# Design review: a minibinder for a bacterial effector-binding domain

This site posed a problem of mixed chemistry: exposed hydrophobic side chains lay among charged residues and open backbone groups, spread over helices, strands and loops. A binder had to cover the greasy patches while leaving polar groups either paired or in water. The target was a bacterial transcription activator effector binding domain-containing protein from Lactobacillales, possibly a single domain of it.

Target sequence: MEKITIQNGKVLKLANVLIKKLYSVTLLELDEAINQMMQFIDVTGIQTCGPLITHVKGTYLTASGEVSVDYDIMIQTIGLTHIAGYDVKETYKTGKCLYTHFDGVVDDFHFAQNKLALYAWENEILTTGEEYIVYMENDGFHLIADIFRPLK

Starting minibinder, 94 residues: MDPEIERLYDLIFELLAETAEQEEDRELAEILKEIRKMDADEARLTQLLLEILYNLQAQKLIRDEGVFFGKLKKKYKPDENAPGRDEDDYTFPQ

Here is the predicted structure of the unmutated complex.
């Protein structure tokens, strides 16, 4: 795992973003929805031009102790303007974010996520609770991803 | 402050403490000790703990179930040469 360094002020900008919105899903349901969206892209021939991006909009604890999540699955496309069953945004831009780059074994990813959250706490930086993860390389063992946490 | 927030804090803290013990995760155990000492807004602390819990549960799902968030054969790099790029902009080629 490369050294975790944190930057403040990064802005994620995307174009022609295909978005699947999920509400109050468990982590298993989220994984299934990601697989379904990737299958949909393959079957319909949608041309993509960027990595898979996940956006956690809200995180909640159920009575059983399971985490449920309001979540967007996002991917930038080439010129897509509309498709039934999904949202498409011609432009997508976050506000300023705390940012870190992760490059390491997939089992260590949560250390980067947690370190970013704790950095905000230790420096009295208010964040929205949202998280974007940009998956640049993932073979199931090695992960290269960027993590964005929007500022309030 | 809010009794429901207090209850959520206690519940999430207990879940994380159990996870740290079961996994023998000393880093998490130290984080939890520091959070317990914090004299800070309970709503903010509860949200921090929930985010940590989410990250750990997602990681466990990947490890134990072979779940494969974003497993892709393609590799990507952000566009460092986009026209009009601000130093703080993060984009991909279109």

All structures and outcomes here were computed predictions, and none was tested experimentally. Each variant was built on the best design so far, the incumbent, and compared with it. Residues belong to the binder unless marked as the target's.

## The helical face and the long loop

The first variant combined R63K and F68Y. R63, on helix 3, grazed target D107, and F68, in the long C-terminal loop, rested on target G140. Applied to this binder, the pair was predicted to be neutral for binding and was not kept. K63 settled against target D107 and Y68 stayed on target G140, so these conservative edits probably preserved the local chemistry.

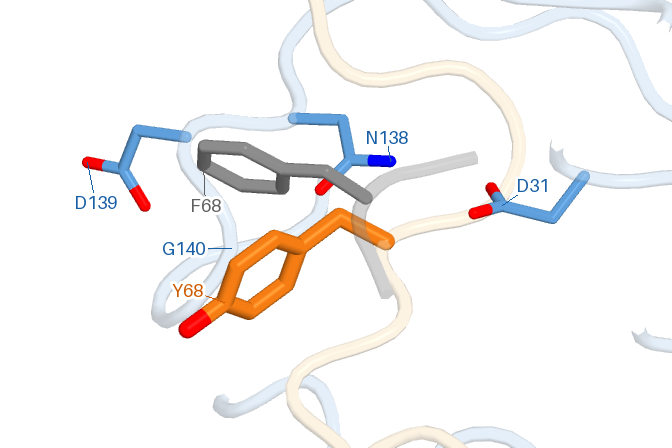
F68Y beside target D31, N138, D139 and G140, with the old side chain gray, the new one orange and target residues blue. Here and below, any dashes link polar atoms that lie close in one sampled model; the discussion ignores those that don't recur across predictions.

M38W changed a residue in the loop before helix 3 that lay against target W121. The computed verdict was inconsequential, and methionine stayed. W38 met the same residue, and its larger ring found no additional partner.

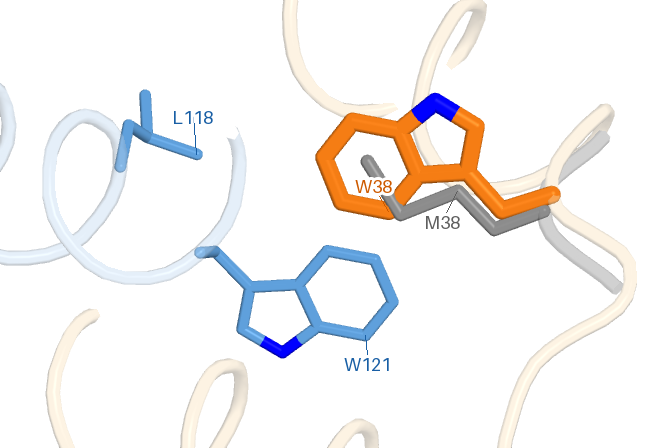
M38W near target L118 and W121.

Y76S and Y90M replaced two tyrosines in the long loop. Y76 lay on target G50, P51 and M136, hydrogen-bonding to the backbone there. Y90 touched target L12, Y99, V134 and F148 and hydrogen-bonded to target D146. Predicted binding suffered, and the pair was dropped. S76 had no stable contact, whereas M90 kept some packing and the backbone bonds to target V11 and K13. Losing Y76 was the likelier cause, though it was not isolated.

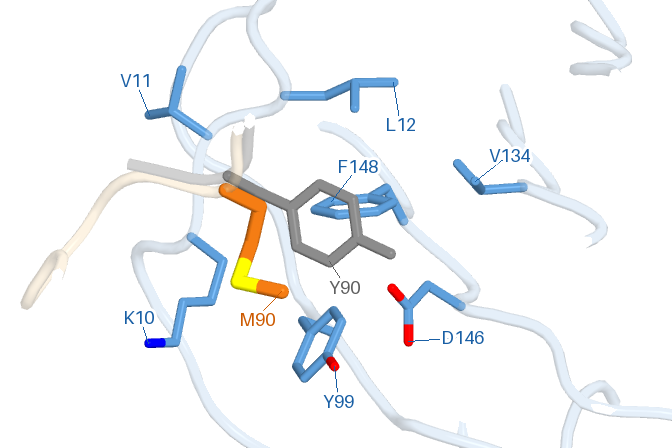
Y90M among target L12, Y99, V134, D146 and F148.

I31L came with K71Y. I31, on helix 2, touched target L118, while loop residue K71 only brushed target N138 and D139. Adding these edits was expected to leave binding no different, and the incumbent stood. L31 also reached target N114, and Y71 found target M38. The backbone bond from L72 to target N138 disappeared, perhaps offsetting those gains.

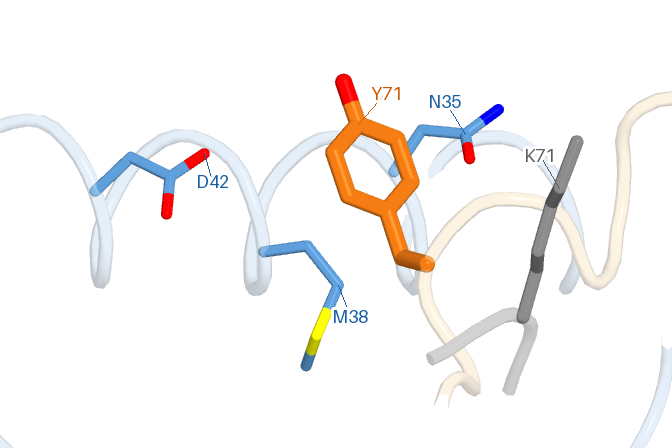
K71Y near target N35, M38 and D42, with the old binder laid onto the new pose.

K71H and P78Y altered loop residues at the fringe of the interface, K71 near target N138 and D139, and P78 near target M136. The pair was predicted to be neutral and was set aside. H71 skimmed target N35 and Y78 covered target M136 and I144, but K75 lost its salt bridge to target E137 and L72 its backbone bond to target N138. Again the loop seemed to trade contacts.

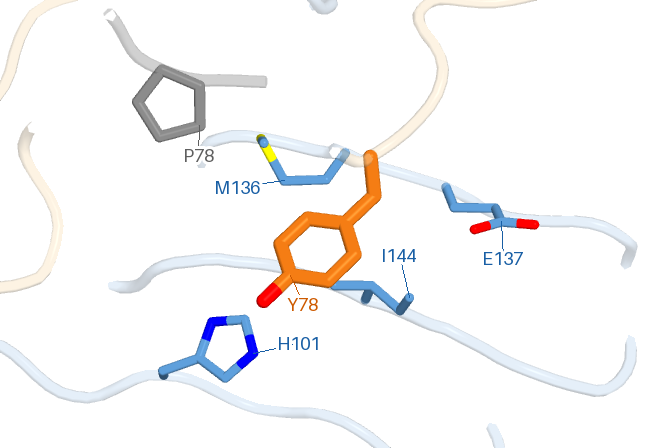
P78Y near target H101, M136, E137 and I144, with the old binder laid onto the new pose.

## Along helix 3

Q57W replaced a glutamine that touched target V67 and hydrogen-bonded to the backbone of target G65 and V67. The modelled verdict was detrimental, so glutamine stayed. W57 lay against target E66 and V67 without those bonds. A bulky, rigid ring probably fitted poorly beside this exposed backbone.

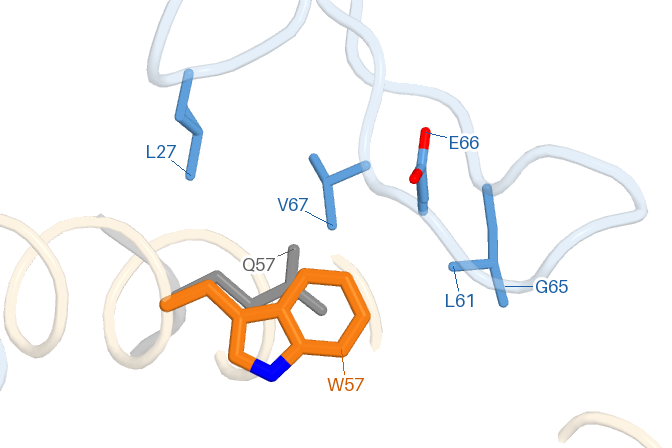
Q57W beside target L27, L61, G65, E66 and V67.

D41F, I52Q and Q59Y came together. Loop residue D41 grazed target W121, I52 rested on target N114, and Q59 touched target D107 and H110 while hydrogen-bonding to the backbone of target V106. Computed binding suffered, and none was kept. F41 found no steady partner, Q52 made only glancing contacts, and Y59 retained just target H110. Looser packing at 52 or lost polar contact at 59 could each have contributed.

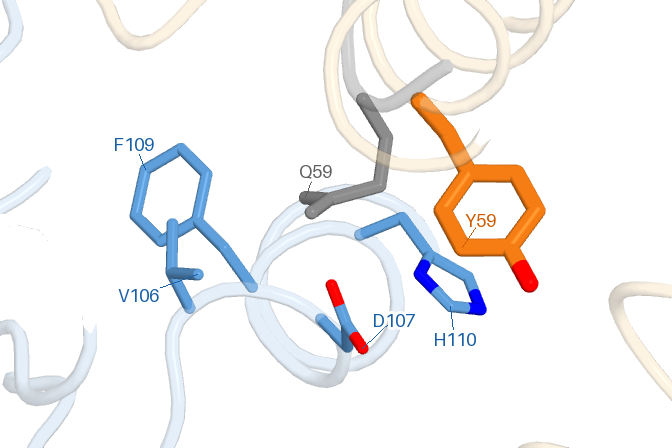
Q59Y near target V106, D107, F109 and H110.

Y54L changed a tyrosine seated among target L27, V56, T59, V67 and V69. The edit was expected to make binding tighter, and this variant became the incumbent. L54 touched the same residues, so the contacts alone did not explain the gain. Plausibly, this largely aliphatic patch suited a compact side chain with no hydroxyl to bury.

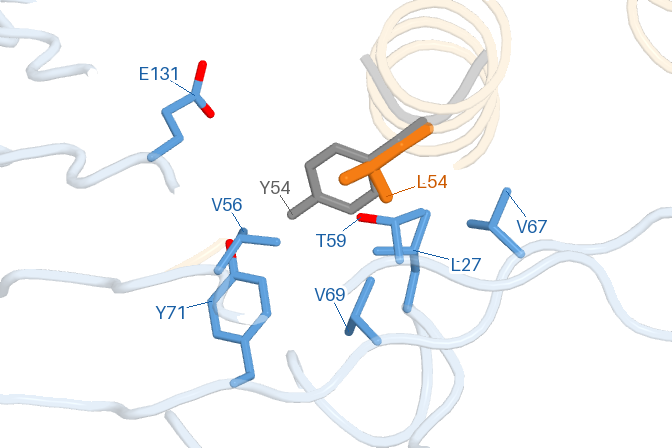
Y54L among target L27, V56, T59, V67 and V69.

Q57N shortened the side chain bonded to the backbone of target G65 and V67. It was predicted to be neutral for binding and was not adopted. N57 only skimmed target L27 and V67. The hydrogen bonds therefore looked dispensable, which pointed to bulk as the trouble with tryptophan.

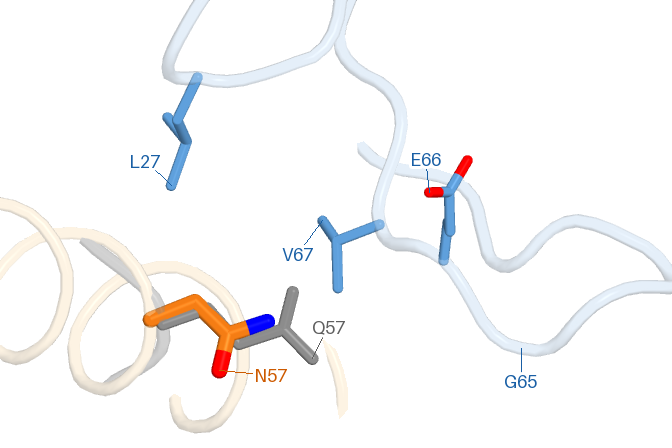
Q57N near target L27, G65, E66 and V67.

## Helix 3 and the C-terminal tail

R44L, E51Q and Q94W changed residues that respectively touched target W121, formed a salt bridge with target R149, and touched target A15. The computed verdict was inconsequential, leaving the incumbent in place. L44 largely let go, Q51 held target R149 by a hydrogen bond, and W94 covered target C49, G50 and P51. Gains at the tail may have balanced losses on the helix.

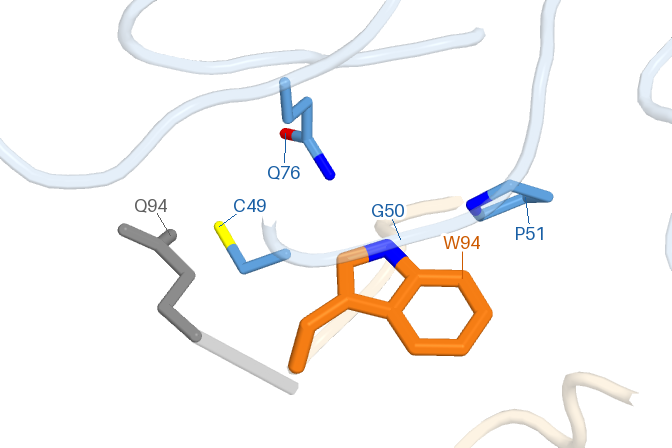
Q94W near target C49, G50, P51 and Q76, with the old binder laid onto the new pose.

Another variant carried Q59F, L61K and F92Y. Q59 hydrogen-bonded to target D107 and touched target H110, L61 covered target L27 and L28, and F92 lay on target P51 and V134. Predicted binding suffered badly, and the variant was dropped. F59 kept packing but lost the hydrogen bond, and K61 lost target L28. Y92 gained contacts, including a hydrogen bond to target D146. A charge beside leucines and the missing amide at 59 were thus the likelier causes, though neither was isolated.

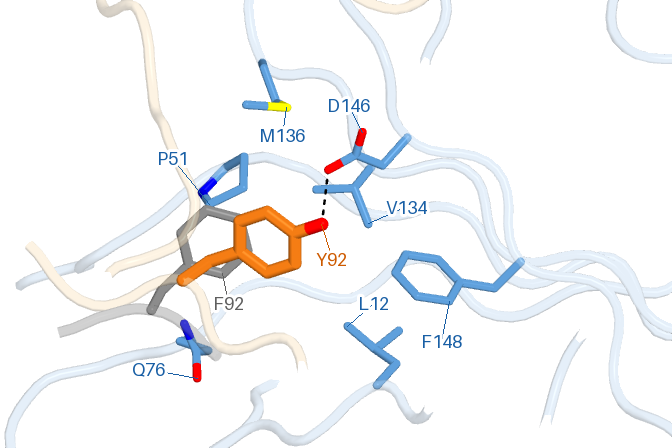
F92Y among target L12, P51, Q76, V134, M136 and D146.

Q57F was paired with D89L. Q57 bonded to the backbone of target G65 and V67, and D89 formed a salt bridge with target K13. Together the edits were expected to make binding far weaker, and neither was kept. The binder could not be placed reliably, so no new contacts could be read. An aromatic ring at 57 and the loss of charge at 89 may both have hurt.

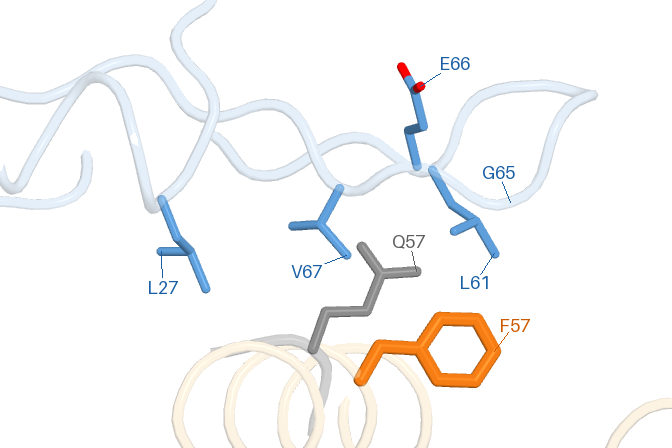
Q57F with target L27, L61, G65, E66 and V67.

## The target's strands and flanking surfaces

L72Q and Y90V both lay in the long loop. L72 rested on target Y135, E137 and N138, while Y90 spread over target L12, Y99, V134 and F148 and bonded to target D146. The pair was predicted to be beneficial, and both joined Y54L in the incumbent. Q72 kept the backbone pairing with target N138 and added hydrogen bonds to the backbone of target L52 and Y135. V90 touched target F148 and stayed paired with target V11 and K13. The new polar bonds may have supplied the gain, but the edits were not separated.

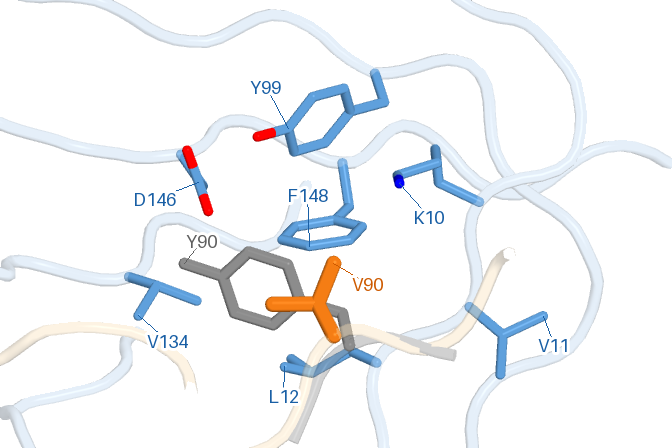
Y90V near target V11, L12, Y99, V134, D146 and F148.

L54A came with the reversal V90Y. L54 sat among target L27, T59, V67 and V69, and the V90 side chain touched target F148. The modelled verdict was detrimental, and the incumbent held. A54 reached only target V67, while Y90 regained its former contacts. Alanine probably underfilled the hydrophobic patch, although a cost from tyrosine could not be excluded.

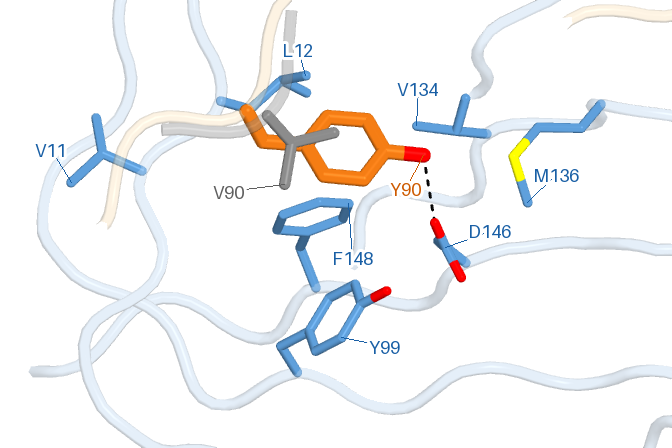
V90Y among target L12, Y99, V134, D146 and F148.

V67K, T91S and Q94P followed. V67 touched target D31, T91 grazed target K13, and Q94 lay loosely near target A15, C49, Q76 and I78. Predicted binding was essentially unaffected, and none was carried forward. K67 reached target L28 and D31, S91 met target K13, and P94 remained loose. These positions seemed peripheral enough to tolerate change.

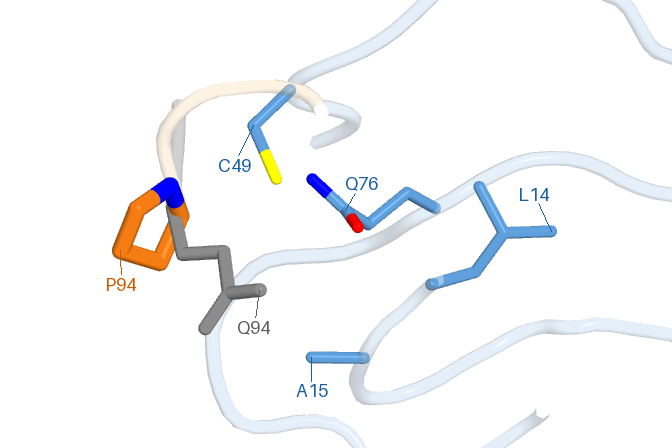
Q94P near target L14, A15, C49 and Q76.

Q57R and D89K placed positive charges where Q57 had bonded to the backbone of target G65 and V67 and D89 had paired with target K13. Adding them was expected to weaken binding, and they were dropped. R57 kept only the bond to target G65. K89 touched target V11, but lost the salt bridge and sat close to target K93, suggesting an electrostatic penalty.

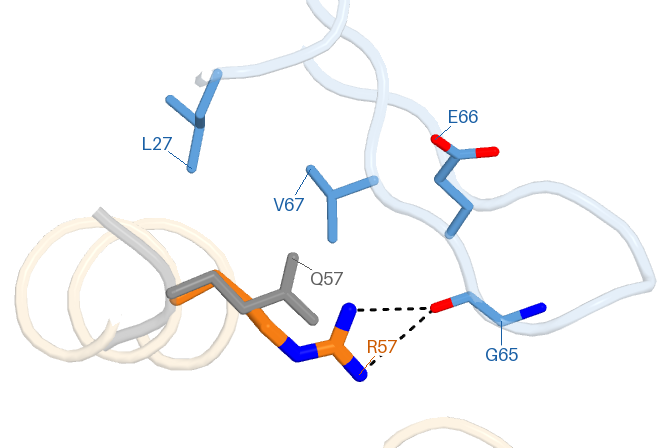
Q57R beside target L27, G65, E66 and V67.

Q57R was then combined with F68L. Q57 had the same partners as before, and F68 rested on target G140 with its backbone bonded to target N138. This pair was predicted to be neutral and was not kept. R57 again bonded to target G65, while L68 retained only the backbone bond. Since arginine was tolerated here, D89K was the likelier liability in the preceding variant.

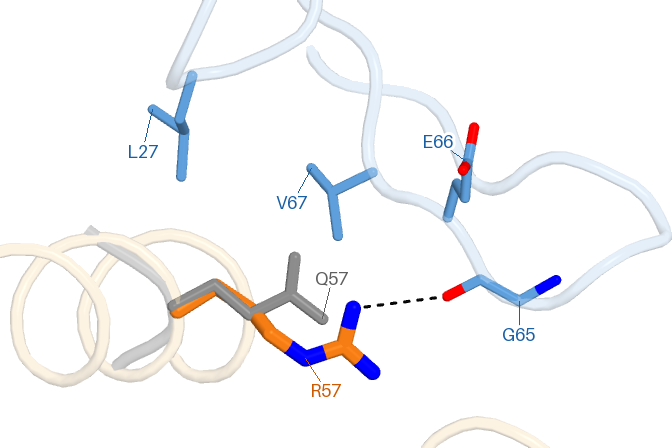
Q57R with target L27, G65, E66 and V67.

M38Q, L45W and F68Q came together. M38 and helix 3 residue L45 both lay against target W121, and F68 engaged target N138 and G140. The computed verdict was strongly beneficial, and all three entered the incumbent. Q38 hydrogen-bonded to target W121, W45 packed against it, and Q68 kept the existing contacts. Elsewhere, R7 on helix 1 reached target L61 and the backbone of target T62 and A63, while a few contacts lapsed, including the bond from Q59 to target D107. An indole offers both a flat face and a hydrogen-bond donor, so an aromatic and an amide may have suited target W121 together. No single edit could be credited.

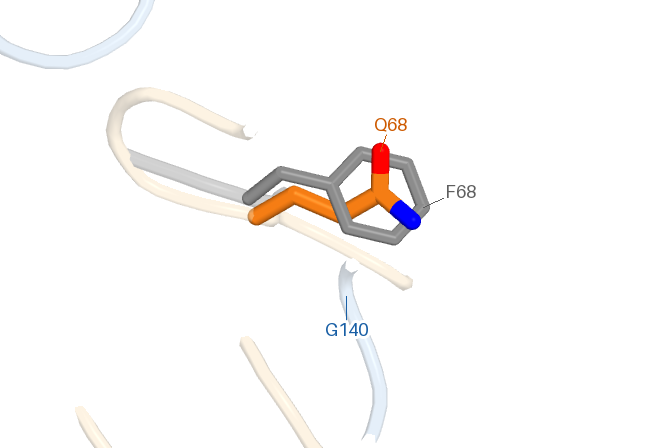
F68Q beside target G140.

## The whole interface

The best design carried M38Q, L45W, Y54L, F68Q, L72Q and Y90V, and its predicted binding was far better than that of the start, with a confidently modelled interface.

Final sequence: MDPEIERLYDLIFELLAETAEQEEDRELAEILKEIRKQDADEARWTQLLLEILLNLQAQKLIRDEGVQFGKQKKKYKPDENAPGRDEDDVTFPQ

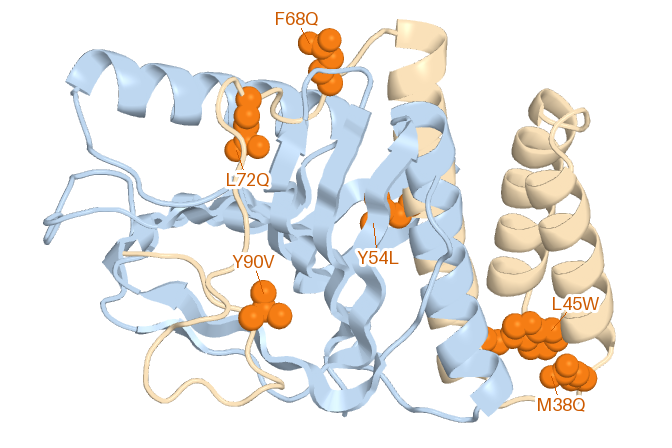
The final complex, with the target pale blue, the binder pale orange and side chains that differ from the start as orange spheres.

On the helical face, the predictions favored a medium aliphatic side chain at binder position 54, against target L27, V56 and T59. Leucine there was the only gain traced to a single edit. Around target W121 they favored W45 with Q38, tried only alongside Q68. Retaining I52, the amide of Q59 and hydrophobic L61 also looked prudent, on the evidence of combined edits.

In the long loop, the predictions favored backbone pairing with target V11, K13, M136 and N138, supported by an amide at 72, tyrosine at 76 and an acid at 89 facing target K13. Valine sufficed at 90 alongside Q72, and positions 67, 68, 71, 91 and 94 appeared tolerant. The clearest thing to avoid was an aromatic ring at 57. With less certainty, the predictions also disfavored aromatics at 59, lysine at 61, loss of the acid at 89, and very small side chains at 54 or 76.